# Substitutions in a helical minibinder against RsfS

The target was RsfS from Sulfobacillus sp. hq2, a silencing factor that keeps the two ribosomal subunits from joining.

Target sequence: MISREKFHIVREECVIPESSREWAALAAHVAEEKKGEHVVVLDMREVTLVADYFVIVSGHTTIQVAALAEHIEDAMKAAGVSLLHKVGGDKSHWILLDYGAVVVHIFTEEERRYYDLERLWGDADIVTFS

Starting binder, 91 residues: QARAREAYRRLLLALAELMPLARQADPRTFRRMERKMNEIMIRFMQLLEAAGGDEEAFEEAIEAAKEAVEELKEELEEAIEEAEERRRRRR

Predicted starting complex, target first:
Amino acid sequence: MISREKFHIVREECVIPESSREWAALAAHVAEEKKGEHVVVLDMREVTLVADYFVIVSGHTTIQVAALAEHIEDAMKAAGVSLLHKVGGDKSHWILLDYGAVVVHIFTEEERRYYDLERLWGDADIVTFS
Amino acid sequence: QARAREAYRRLLLALAELMPLARQADPRTFRRMERKMNEIMIRFMQLLEAAGGDEEAFEEAIEAAKEAVEELKEELEEAIEEAEERRRRRR
Repeated sequence: MISREKFHIVREECVIPESSREWAALAAHVAEEKKGEHVVVLDMREVTLVADYFVIVSGHTTIQVAALAEHIEDAMKAAGVSLLHKVGGDKSHWILLDYGAVVVHIFTEEERRYYDLERLWGDADIVTFS
Repeated sequence: QARAREAYRRLLLALAELMPLARQADPRTFRRMERKMNEIMIRFMQLLEAAGGDEEAFEEAIEAAKEAVEELKEELEEAIEEAEERRRRRR
């Protein structure tokens, strides 16, 4: 039995994730744990120069969008991954968290459908984590 | 690759600096500005992809993003000024 779905987050003395994929996995896991909807990870490495992965999640309201952002920020900080830039905040229908190699997009469902980033970068592979 | 990520980070910083000003606008204007910021970011990423390592196309993408941010800032400042003028005329 090898289905150990748990992420192996390196949190000991050396909390430096070895890859941007591990950063994306952490953000996606937290988004799902905190009841974010339609959590998707896109492999952007062959699609764009600006990031390795996009993590996309929906909230029902701007309040949930802000809460999801806060939970992801807390978890990434605890893992030693620094936030470089944040766009949006309270009352935003879209919050972006830039971790460099990983960019997290948090939308209200309506705003997400408006931009449809998954279709926009349809050449990107969808990454799934159990 | 490092240059594209640096240009992208500078764009994000410029947008983040506009966010406090956008929050001073009425809710409808704020949502419109929020959408324009997202569109600028998306368009910039598309132009970087299309440049494919072409230096001139890369610089054109940067200039287009800078111009779009400046236009957005001007539009936002005008919207706020108009709201203040309306307030002053109301007696």

The site spanned a β-sheet face bearing Phe54, His85, Trp94 and Leu96, the nearby loops, and a helical stretch from Glu110 to Trp121. Two binder helices lay against it. Each variant was built on the current lead, initially the starting binder, and compared with it. Nothing was measured in a lab: every structure and every effect on binding was computed.

## p.Glu34Gln

Binder Glu34, in helix 2, rested against target Ser92 and His93 and hydrogen-bonded to the His93 side chain and the backbone of His93 and Trp94. The short version for p.Glu34Gln was likely much worse binding. No reliable pose emerged. Glutamine is nearly the same shape, which suggested that the charge or the paired acceptor oxygens of glutamate mattered.

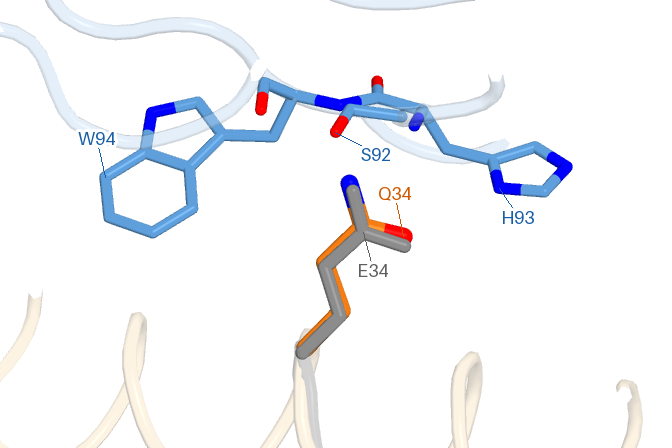
p.Glu34Gln overlaid on the earlier pose by target Ser92, His93 and Trp94, with the old side chain gray, the new one orange and target residues blue. Throughout, dashed lines are the polar contacts of just the one model drawn; the text follows the consensus of the predictions, so the two can differ.

## p.Ala16Lys

Ala16, in binder helix 1, only grazed target Lys86. Swapping in lysine was predicted to leave a far weaker binder, and its placement became uncertain. A long, positive side chain may have been crowded here, or repelled by Lys86.

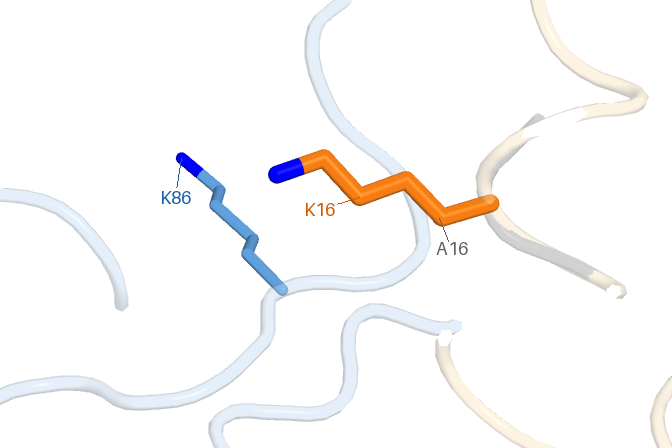
p.Ala16Lys overlaid on the earlier pose, beside target Lys86.

## p.Ile42Lys

Binder Ile42, in helix 2, sat against target Tyr115, Leu117 and Leu120. p.Ile42Lys yielded a binder expected to grip much less firmly, with no trustworthy docking arrangement. Burying a charge among these hydrophobic side chains probably cost too much.

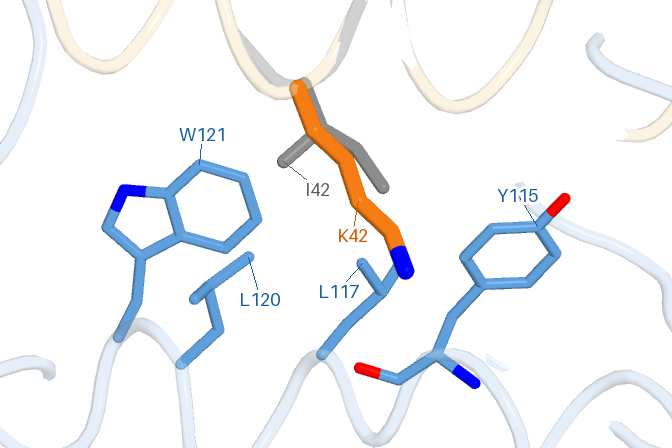
p.Ile42Lys overlaid on the earlier pose, among target Tyr115, Leu117, Leu120 and Trp121.

## p.Arg9Ile

Binder Arg9, in helix 1, leaned on target His85. p.Arg9Ile left the predicted hold far looser, and the complex could not be modelled with confidence. Arginine's modest contact did not explain so large a loss.

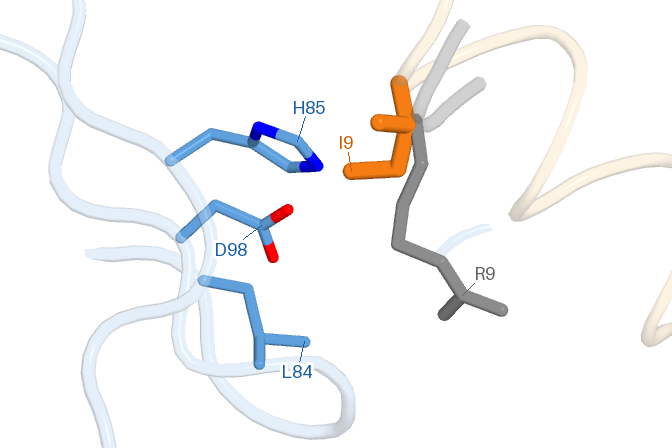
p.Arg9Ile near target Leu84, His85 and Asp98.

## p.Glu34Trp

Here tryptophan replaced the binder glutamate that hydrogen-bonded to target His93 and Trp94. The computed consequence for complex formation was a large loss. No dependable pose was found. An indole ring cannot accept hydrogen bonds as a carboxylate does, and its bulk may have added to the problem.

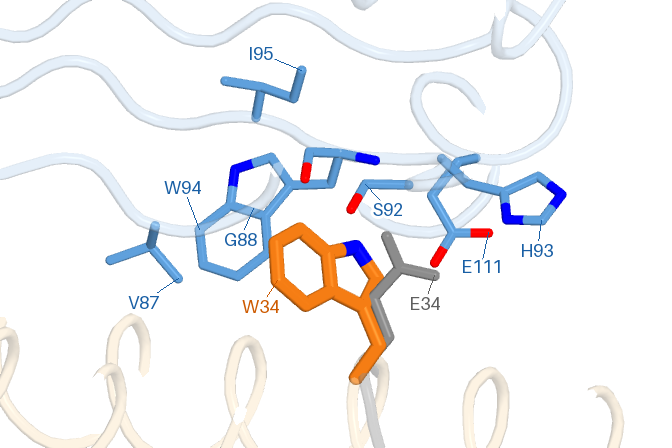
p.Glu34Trp overlaid on the earlier pose, with target residues including Ser92, His93, Trp94 and Glu111.

## p.Glu34Met

Methionine was next to take the place of binder Glu34 beside target Ser92, His93 and Trp94. Relative to the current lead, predicted affinity was sharply lowered, and the binding mode was unresolved. Methionine is flexible and close to glutamate in length, so the missing polar bonds were a likelier cause than bulk.

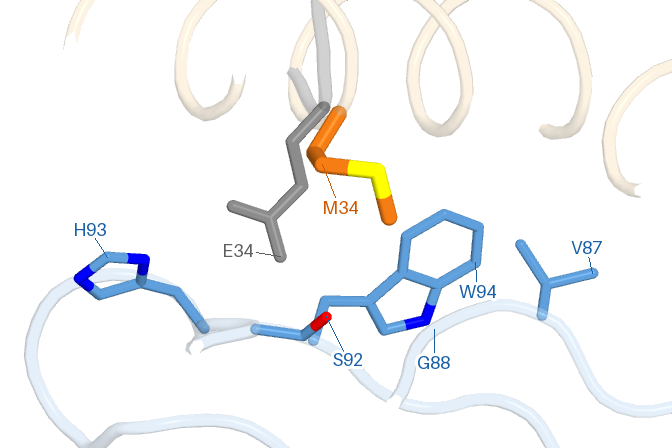
p.Glu34Met overlaid on the earlier pose, with target residues including Ser92, His93 and Trp94.

## p.Leu12Gln

Binder Leu12, in helix 1, nestled against target His85, Leu96 and Asp98. For p.Leu12Gln, the verdict was likely worse binding. The drop was clear, though milder than the preceding ones, and the pose was again doubtful. A polar amide was presumably a poor partner for Leu96 on the sheet face.

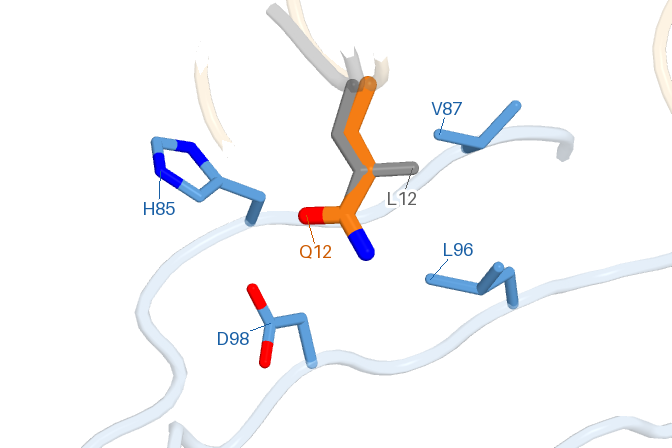
p.Leu12Gln against target His85, Val87, Leu96 and Asp98.

## p.Arg9Met

This substitution exchanged binder Arg9, the neighbor of target His85, for methionine. The swap was expected to make a much weaker binder, and it gave no convincing complex. Both hydrophobic replacements had now fared badly here, for reasons the contacts did not reveal.

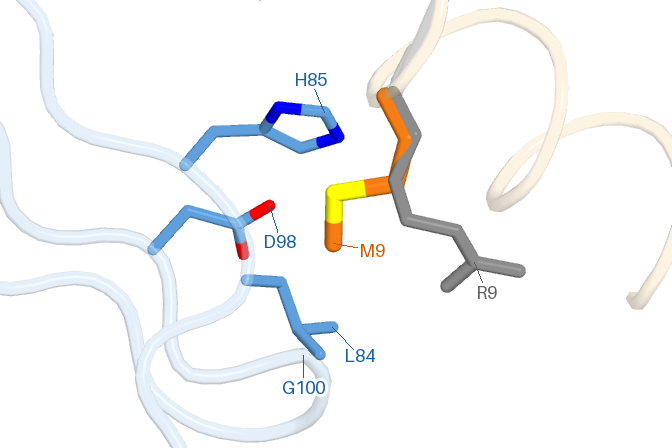
p.Arg9Met overlaid on the earlier pose, near target Leu84, His85, Asp98 and Gly100.

## p.Glu34Arg

Arginine reversed the charge of binder Glu34, the hydrogen-bond partner of target His93 and Trp94. The resulting binder was predicted to grip far less firmly and had no well-defined position on the target. Arginine donates hydrogen bonds rather than accepting them. Together with the glutamine, tryptophan and methionine results, this pointed to a specific need for the carboxylate.

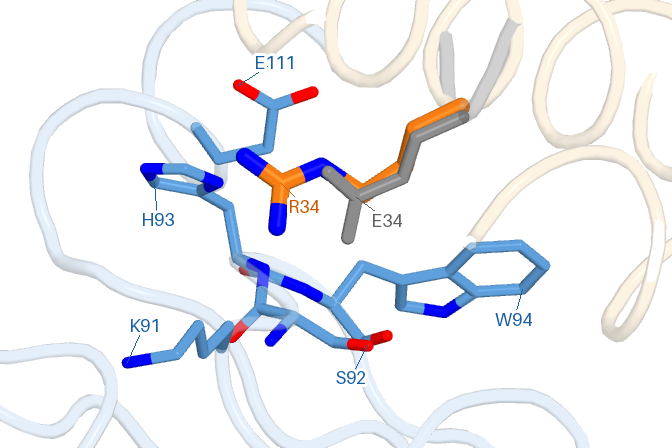
p.Glu34Arg overlaid on the earlier pose, by target Lys91, Ser92, His93, Trp94 and Glu111.

## p.Asn38Asp

Binder Asn38, in helix 2, touched target Trp94 and Tyr115. p.Asn38Asp left the modelled hold plainly looser, with the pose in doubt. Aspartate keeps asparagine's shape but is harder to strip of water, which probably suited these aromatic surroundings poorly.

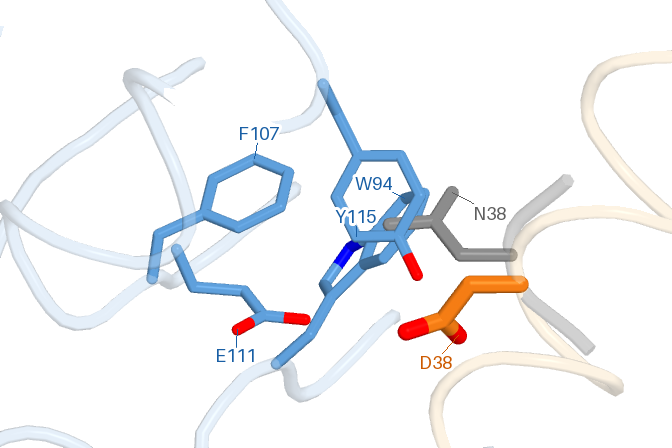
p.Asn38Asp near target Trp94, Phe107, Glu111 and Tyr115.

## p.Arg35Asn

Binder Arg35, in helix 2, lay along target Glu111, Tyr114 and Tyr115. It formed a salt bridge with Glu111, and its backbone hydrogen-bonded to Tyr115. p.Arg35Asn made no real difference to predicted complex formation, and the current lead stayed.

Asn35 gave up Glu111 and Tyr114 but kept the packing and backbone bond with Tyr115, adding a side-chain hydrogen bond to it. Either that bond compensated or the salt bridge had contributed little.

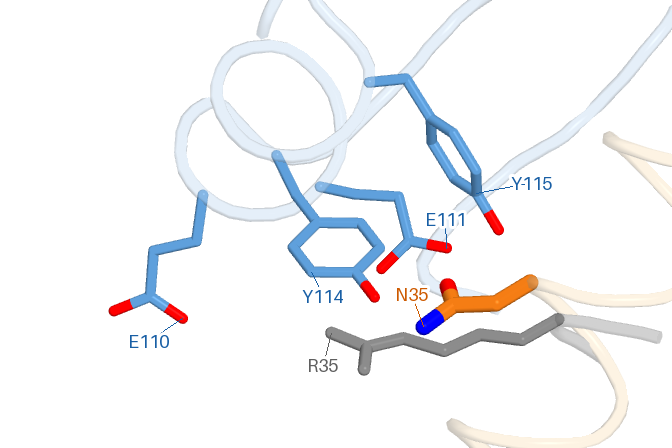
p.Arg35Asn beside target Glu110, Glu111, Tyr114 and Tyr115.

## p.Met45Leu

Binder Met45, in helix 2, contacted target Val50, Phe54 and Trp121. With leucine there, computed affinity was neither raised nor lowered appreciably, and the substitution was not kept.

Leu45 reached the same partners, suggesting that either hydrophobic shape could serve this patch. Binder Glu49 also came close to target Asp123, a like-charge pairing with no evident net cost.

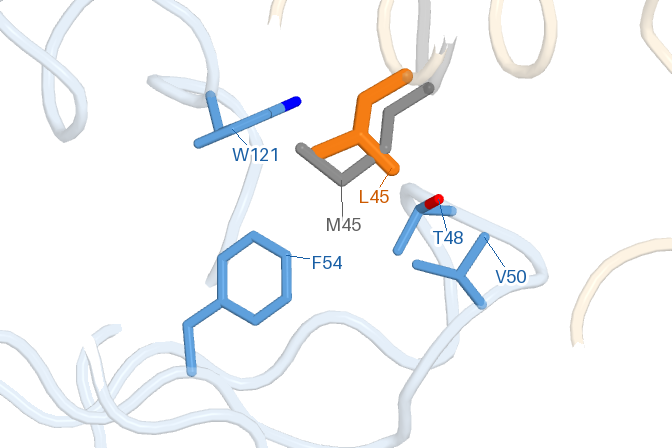
p.Met45Leu with target Thr48, Val50, Phe54 and Trp121.

## p.Leu13Thr

Binder Leu13, in helix 1, rested on target His85. In short, p.Leu13Thr likely changed little about binding, and leucine was retained. Thr13 hydrogen-bonded to His85 instead of packing against it. A histidine ring can take part in either interaction, and the trade appeared roughly even.

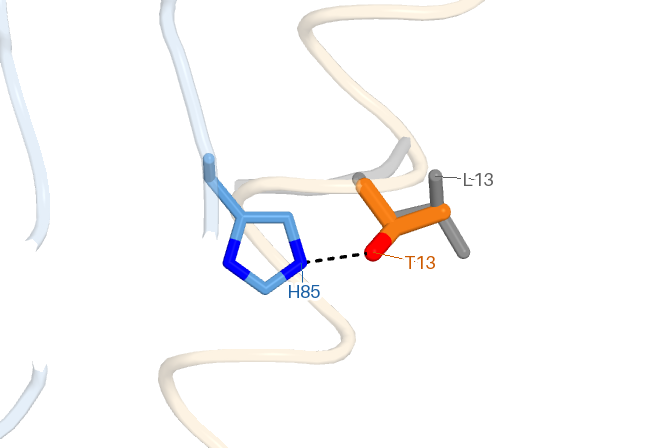
p.Leu13Thr next to target His85.

## p.Arg31His

Binder Arg31, in helix 2, lay against target His93, hydrogen-bonded to it, and formed salt bridges with Glu110 and Glu111. Swapping in histidine gave a binder predicted to be clearly stronger, and this variant became the current lead.

His31 packed against His93 and Glu111 and hydrogen-bonded to Glu111, while the salt bridges were gone. Exposed salt bridges often contribute little because water competes for the charges. A compact ring may also have settled here more easily than a long, flexible arginine.

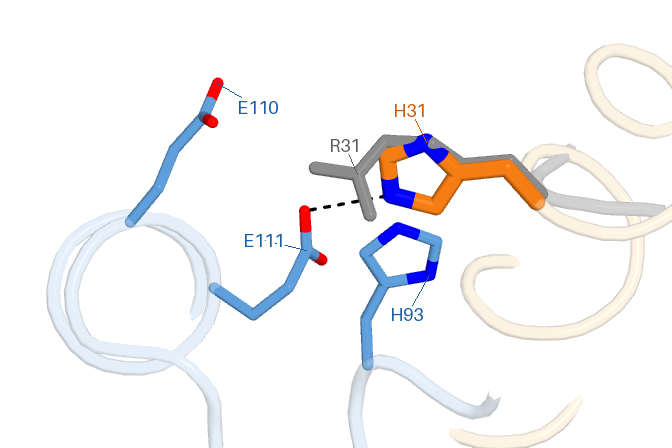
p.Arg31His among target His93, Glu110 and Glu111.

## p.Arg9Thr

In the current lead, now carrying His31, binder Arg9 touched target Leu84 and His85. p.Arg9Thr yielded a binder expected to grip about as firmly, so it was not carried forward.

Thr9 kept only the His85 contact. Binder Arg5 rearranged, losing its salt bridge to target Asp52, its contact with Ala51 and its bond to the Leu49 backbone. It instead paired with Asp98, touched Gly100 and bonded to the Val50 backbone.

Arginine was therefore not essential at position 9 in this design. Polarity might be what set threonine apart from isoleucine and methionine, but those were tested before His31 was present, so the comparison was imperfect.

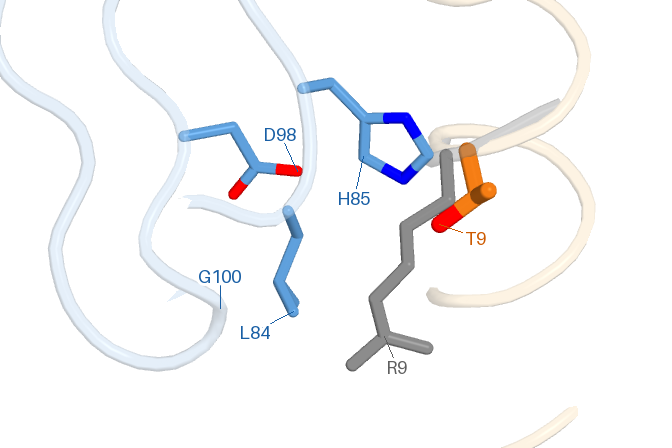
p.Arg9Thr near target Leu84, His85, Asp98 and Gly100.

## p.Asn38Phe

Binder Asn38 still contacted target Trp94 and Tyr115 in the current lead. p.Asn38Phe left the predicted hold far tighter, and the substitution was kept.

Phe38 retained both partners and also reached target Phe107, Leu120 and Trp121. Elsewhere, binder Leu15 gained contact with target Val87, and binder Met41 with His105. Binder Arg35 lost its backbone bond to Tyr115, while binder Ile42 and Met45 lost touch with Tyr115 and Trp121, respectively. The ring probably filled a hydrophobic pocket that asparagine had left partly empty, which would also explain why charged aspartate fared poorly.

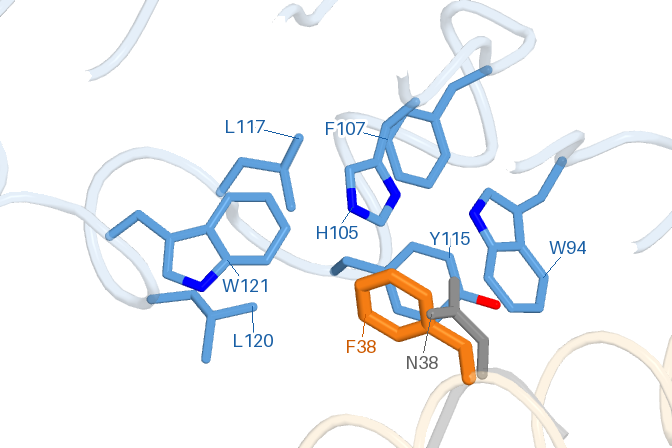
p.Asn38Phe among target Trp94, His105, Phe107, Tyr115, Leu117, Leu120 and Trp121.

## The final design

The best design overall was p.Arg31His + p.Asn38Phe. It was predicted to bind far better than the starting binder, with a confidently modelled interface.

Final sequence: QARAREAYRRLLLALAELMPLARQADPRTFHRMERKMFEIMIRFMQLLEAAGGDEEAFEEAIEAAKEAVEELKEELEEAIEEAEERRRRRR

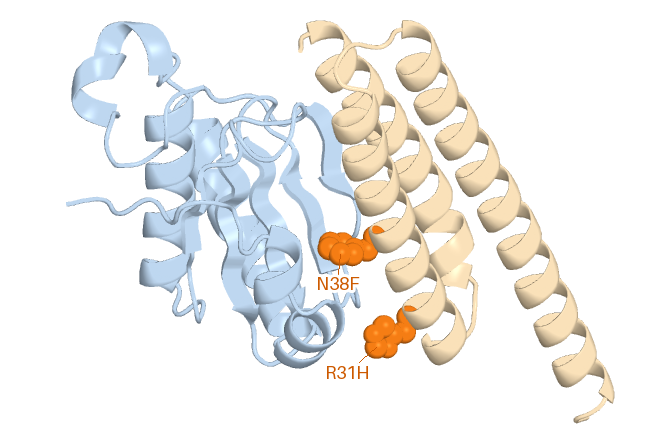
The whole final complex, with the target pale blue, the binder pale orange and the substituted side chains, His31 and Phe38, as orange spheres.

## What RsfS wanted from a binder

The predictions favored a hydrophobic center. Binder position 38 did best with an aromatic ring among target Trp94, Phe107, Tyr115, Leu120 and Trp121. Nonpolar side chains suited the surrounding positions: isoleucine at 42 against target Leu120, leucine at 12 against Leu96, and methionine or leucine at 45 against Val50 and Phe54.

Beside that center, they favored glutamate at binder position 34, bonded to the target backbone at His93 and Trp94. None of the replacements tried could stand in for it. At binder position 31, histidine was preferred to arginine, despite the salt bridges it gave up. Positions 13 and 35 were more forgiving, accepting threonine and asparagine, and position 9 accepted threonine alongside His31.

The computed results argued against lysine at binder positions 16 or 42, aspartate at 38, glutamine at 12 and, at least in the starting binder, isoleucine or methionine at 9. Overall, they favored filling the aromatic pocket, keeping charge out of it and preserving the glutamate's hydrogen bonds next to it.